The target is a PadR N-terminal domain-containing transcription regulator from Verrucomicrobiota, or possibly one domain of it. Its sequence is: MKVPSPTEFDLLSALGMREVSGRDLAKRYEEETGKSMSYGTLYTAMRRLKDGGWVTARDDEDGDRRVRYFKLSGAGATALPKLIKLQSDFALGEVVV

The site joins the target's N-terminal segment to its largely helical C-terminal stretch. The binder is an 88-residue minibinder with the starting sequence: SEEEEKEKQKFREQLNEIGKKAQKILKEFMEAREDGDEKKQEKLQKEYKKLKGELDKVLEEVKKKGFASKERMQAGIDLFDDAEEMLN

Predicted complex (target, then binder):
Amino acid sequence: MKVPSPTEFDLLSALGMREVSGRDLAKRYEEETGKSMSYGTLYTAMRRLKDGGWVTARDDEDGDRRVRYFKLSGAGATALPKLIKLQSDFALGEVVV
Amino acid sequence: SEEEEKEKQKFREQLNEIGKKAQKILKEFMEAREDGDEKKQEKLQKEYKKLKGELDKVLEEVKKKGFASKERMQAGIDLFDDAEEMLN
């Protein structure tokens, strides 16, 4: 599973541990980072995250309305805490000696 | 002994330096992914392999001195391998 880009990492952080619509994900991303995000850019990044095994996506089939939802995959839920730790503190000496 | 603890601290500092270098490579790799810079990604992969060689040398010395349990040695290797896996 390949490491996310910084933008993809920020999307994973905004996504959290539950299923979120693309619209709500964009709102969370903007609130947490202060950066705007178009739906086109969002869906491109989320497709890359899905191809990388980080997230799954599903569409709502309620007829006249289409909503796409995202959540962490099982692999993503396992890997994201590790990535957060690797970025924040890598005190290898304290782990080993 | 006081001398033994000083020697252990020297190894801790060497390993922490390697860890900081690994974090820097990871950060730069993530940025290179966003930039679409495949040449930089390949360069960073090579740098990580060299760093893994440094780690192996230090861990061999720690093992010879008996300064770490097998479990703690493996925890360090696993942490380093977790980061390496993300670069592939």

Binder helices 1 and 3 supply most contacts. Residues below belong to the binder unless assigned to the target. All structures and binding changes are computed, not measured in the laboratory. Each trial modifies the reference, the best design so far, and is compared with it.

Trial 1 combines R33→Y and M86→V, and the modelled interface deteriorates sharply. On helix 1, tyrosine lies against target V3, P4 and S5 but lacks arginine's salt bridge to target E8. Both positions lose hydrogen bonds to the backbone of target V3, which may loosen that end of the site.

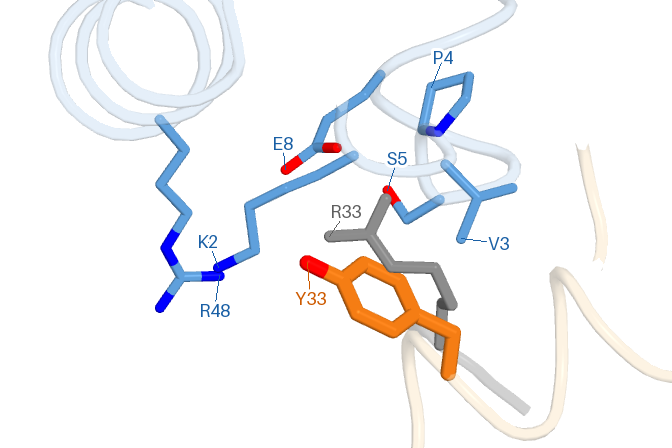
R33→Y beside target V3, P4, S5 and E8, with the old side chain gray, the new one orange and target residues blue. Each close-up shows one of several predicted models, with close polar atoms joined by dashes; the text counts only contacts that most of the models share.

Trial 2, E31→Q with E34→Q, scores below the reference. Position 31 only grazes target P6 in either form. Q34 keeps a hydrogen bond to the backbone of target T7 but loses those to the side chains of target S5 and T7. These hydroxyls may prefer a charged acceptor to a neutral amide.

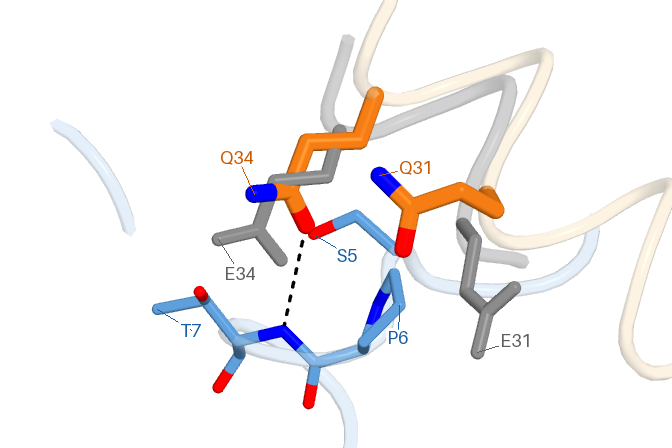
E34→Q and E31→Q near target S5, P6 and T7.

In trial 3, L26→A on helix 1 is predicted to impair binding severely. Alanine still meets target L86, but L79 no longer does. The larger leucine probably fills out a hydrophobic cluster around that target side chain.

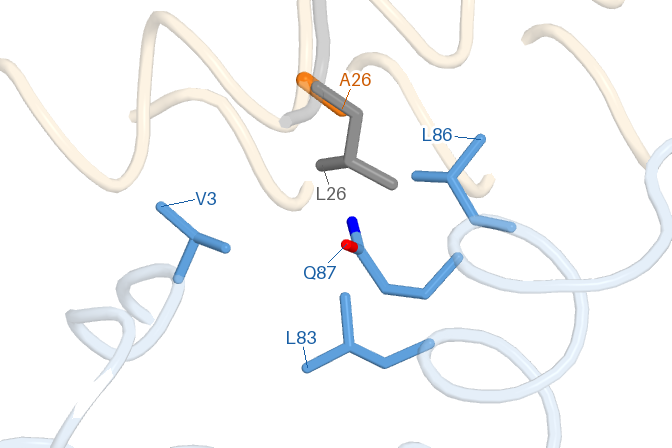
L26→A among target V3, L83, L86 and Q87.

Trial 4 places L79→K and M86→L on helix 3 and is predicted to be neutral. Lysine adds hydrogen bonds to the target backbone at D89 and A91, while leucine preserves the backbone bond to target V3 and reaches target W54. The added contacts bring no net gain, and the starting design remains the reference.

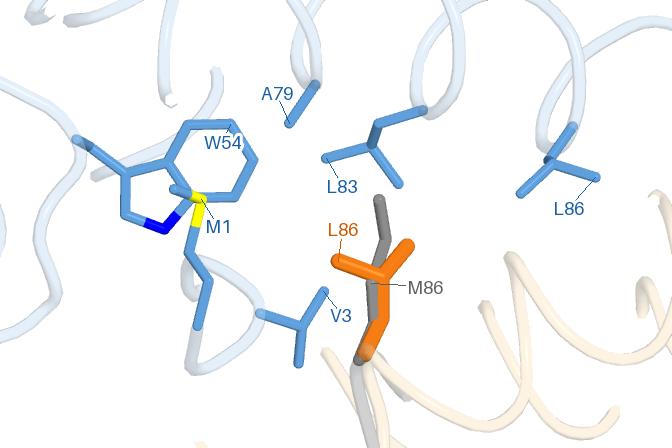
M86→L with target V3, W54 and L83.

With M30→L and E85→M, trial 5 ranks far lower. In the reference, M30 nestles among target V3, P6, F9 and Q87, whereas E85 merely brushes target M1. The variant cannot be placed reliably on the target, so its contacts are unknown. Branched leucine may fit less well than flexible methionine, though the substitutions are not separated.

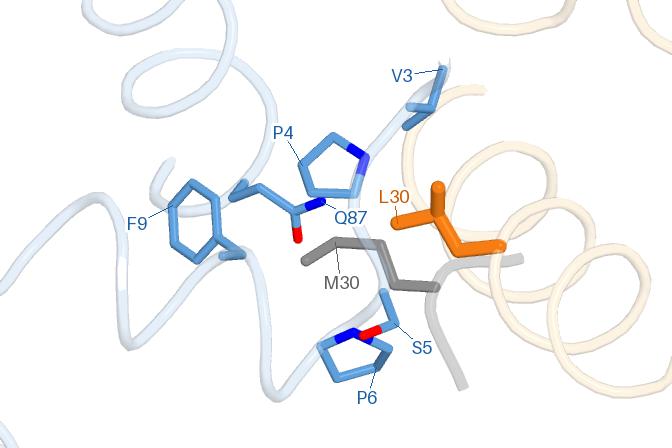
M30→L with target V3, P6, F9 and Q87.

Trial 6 pairs F29→S with R33→Y and is predicted to be deleterious. Serine gives up most of phenylalanine's contact with target V3, and tyrosine again forfeits arginine's polar bonds. Neighbouring E34 loses hydrogen bonding, as in trial 1, suggesting that a ring at position 33 disturbs it.

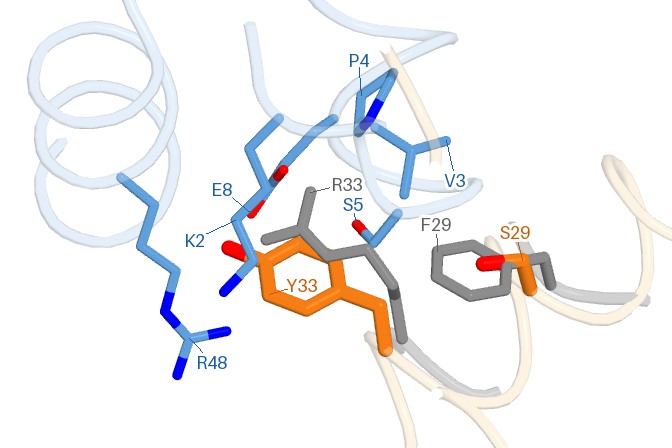
R33→Y and F29→S beside target K2, V3, P4 and S5.

Trial 7 introduces E34→N and E85→Q, and scores far below the reference. Position 85 stays peripheral. Asparagine rests against target S5 and P6 but makes none of glutamate's hydrogen bonds, plausibly because it is too short to reach.

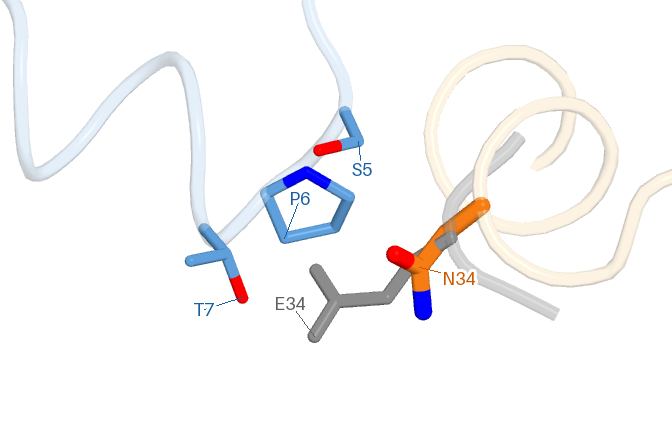
E34→N next to target S5, P6 and T7.

R12→F and E34→Q, in trial 8, are predicted to be strongly deleterious. This time Q34 retains the hydrogen bonds, which points toward position 12 on helix 1. Phenylalanine loses arginine's bond to the backbone of target V97, and that terminal residue also slips away from K8 and V62.

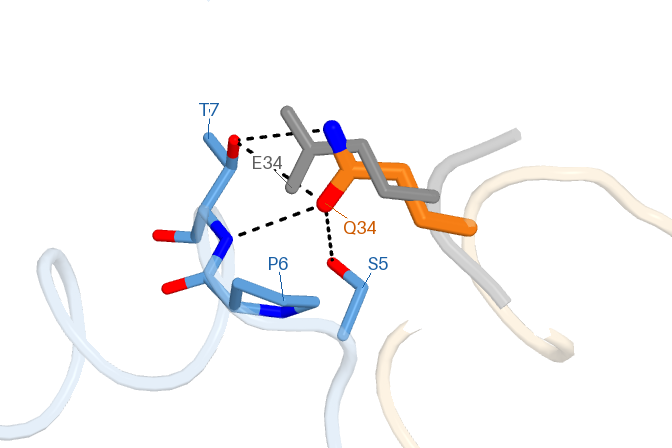
E34→Q with target S5, P6 and T7.

Trial 9 makes R33→V and R72→K, and the modelled interface improves. Valine touches only target S5, giving up the salt bridge to target E8 but removing a positive charge near target R48. On helix 3, lysine stays against target V96 without arginine's hydrogen bonds to the target backbone. Relief of repulsion may outweigh these losses, although tyrosine also removes the charge, so valine's smaller size may matter too. Neither substitution can be credited alone, and both enter the new reference.

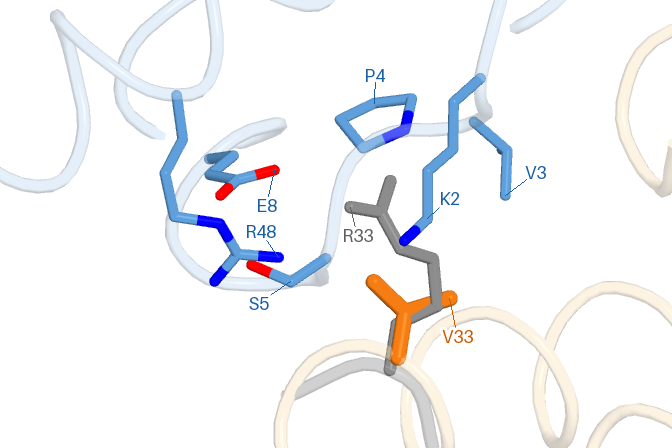
R33→V near target V3, S5, E8 and R48.

In trial 10, A68→K ranks lower. Alanine, in the loop before helix 3, sits against target V96, whereas lysine finds no lasting partner. L59 loses its contact with the same valine. A long, charged side chain seems ill suited to this nonpolar spot.

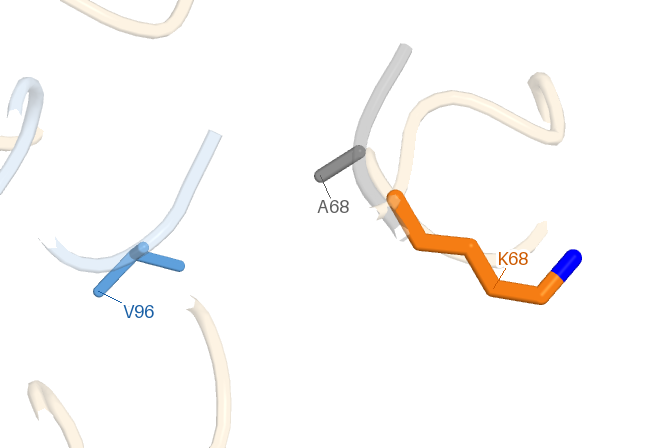
A68→K beside target V96.

Trial 11, R12→H with F80→V, is predicted to impair binding. In the current reference, R12 both holds target V97 and forms a salt bridge with target E94. Histidine hydrogen-bonds to that glutamate but no longer reaches the valine. Position 80 contacts target L92 either way, so the loss of arginine is the likelier cause.

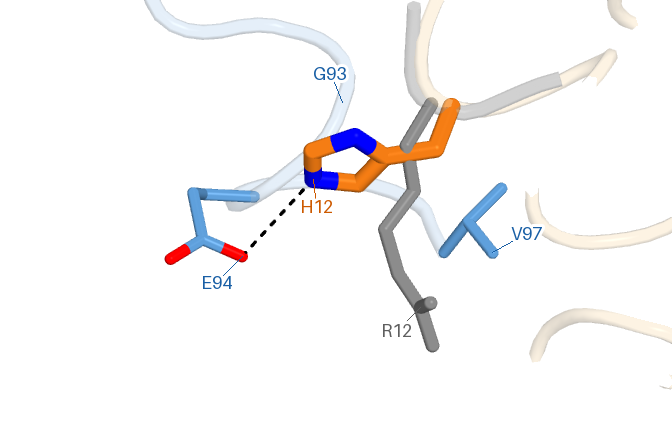
R12→H with target G93, E94 and V97.

With V62→Q in trial 12, the modelled interface deteriorates markedly. Valine on helix 2 offers target V97 a nonpolar surface, while glutamine makes no stable contact. Hydrogen bonds from R12 and N16 to the target backbone are also lost, suggesting that the disturbance spreads along the target's tail.

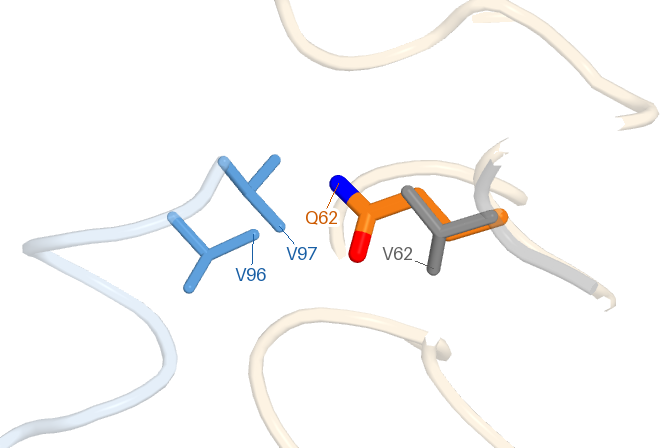
V62→Q near target V96 and V97.

Trial 13, L55→F on helix 2, scores above the reference. Leucine scarcely reaches target L92, and the larger ring settles against it, apparently filling a gap. K72 also gains hydrogen bonds to the target backbone at E94 and V97, although L59 leaves target V96. The substitution is carried into the new reference.

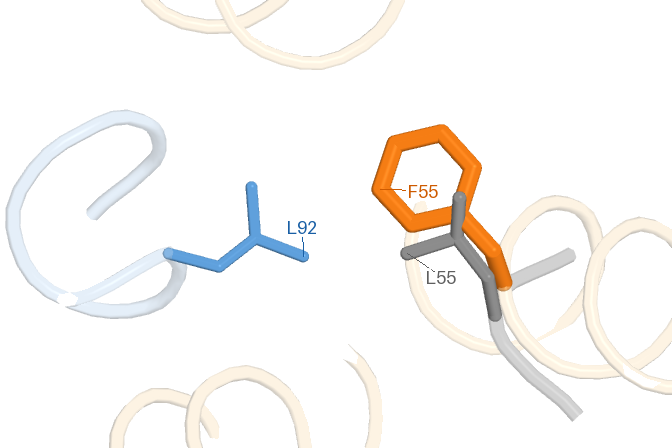
L55→F beside target L92.

R12→E and F29→L, in trial 14, are predicted to be deleterious. Glutamate loses the hold on target V97 and the salt bridge to target E94, which it may now repel. Leucine maintains contact with target V3, but M86 loses its packing and backbone bond there. Either end of the site could account for the result.

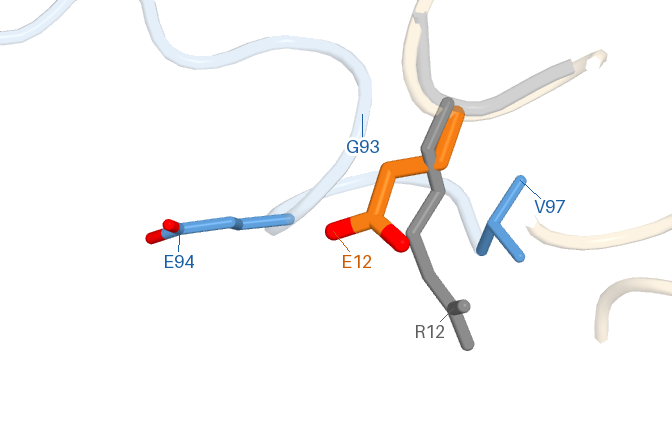
R12→E with target G93, E94 and V97.

Trial 15 combines E31→L and F67→L and ranks lower. L31 gains packing against target P6, while loop position 67 remains at the fringe of target V97. The contacts do not explain the decline.

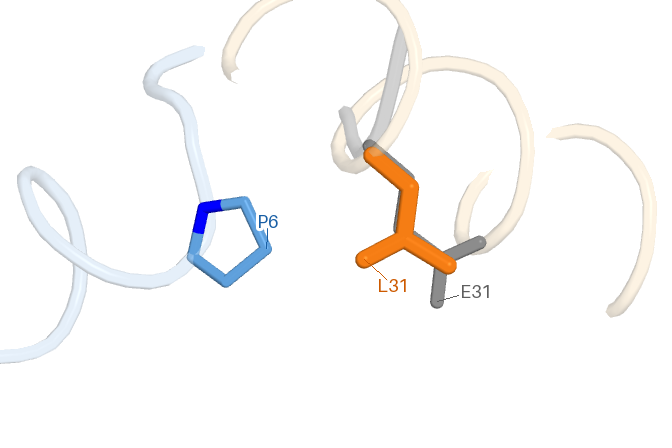
E31→L next to target P6.

In trial 16, M30→Y with L79→I is predicted to impair binding greatly. In the reference, M30 touches both target segments and L79 lies against target K85, F90 and V95. The variant has no dependable binding geometry. The parallel with trial 5 suggests that position 30 needs a slender, flexible side chain, though isoleucine may contribute.

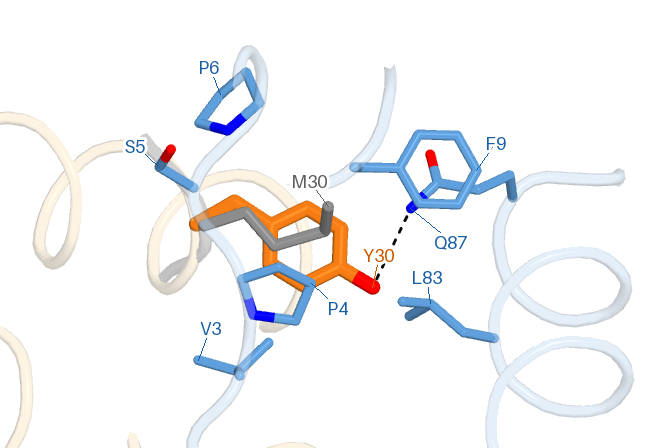
M30→Y among target V3, P6, F9 and Q87.

The best design is that of trial 13, which carries R33→V, L55→F and R72→K, ranks far higher than the start and has a confidently predicted interface. Its sequence is: SEEEEKEKQKFREQLNEIGKKAQKILKEFMEAVEDGDEKKQEKLQKEYKKLKGEFDKVLEEVKKKGFASKEKMQAGIDLFDDAEEMLN

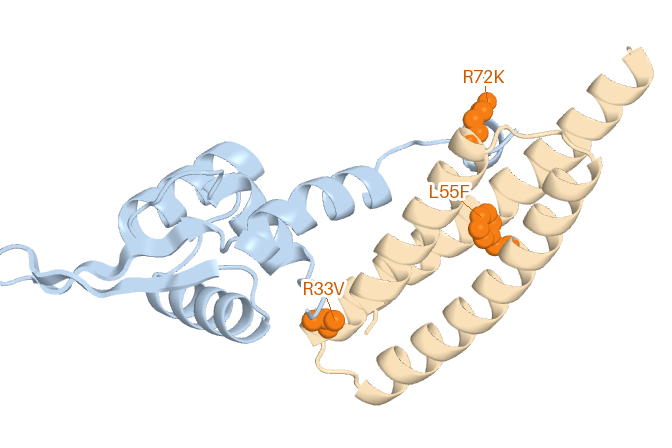
The final complex, with the target pale blue, the binder pale orange and side chains that differ from the start as orange spheres.

The predictions favor a binder that holds both ends of the target chain. At the N-terminal segment, they favor methionine at 30 among target V3, P6 and F9, and glutamate at 34 facing the hydroxyls of target S5 and T7, with F29 and M86 against target V3. Along the C-terminal stretch, they favor nonpolar side chains sized to their space: L26 against target L86, F55 against target L92, A68 against target V96 and V62 against target V97. Arginine at 12 supplies the reach and charge to engage target E94 and V97 together. Valine at 33 and lysine at 72 are favored as a pair.

The predictions argue against shrinking L26 and against polar or charged replacements at 62 and 68. On the weaker evidence of paired substitutions, they also disfavor tyrosine at 33 and replacing R12, M30 or E34.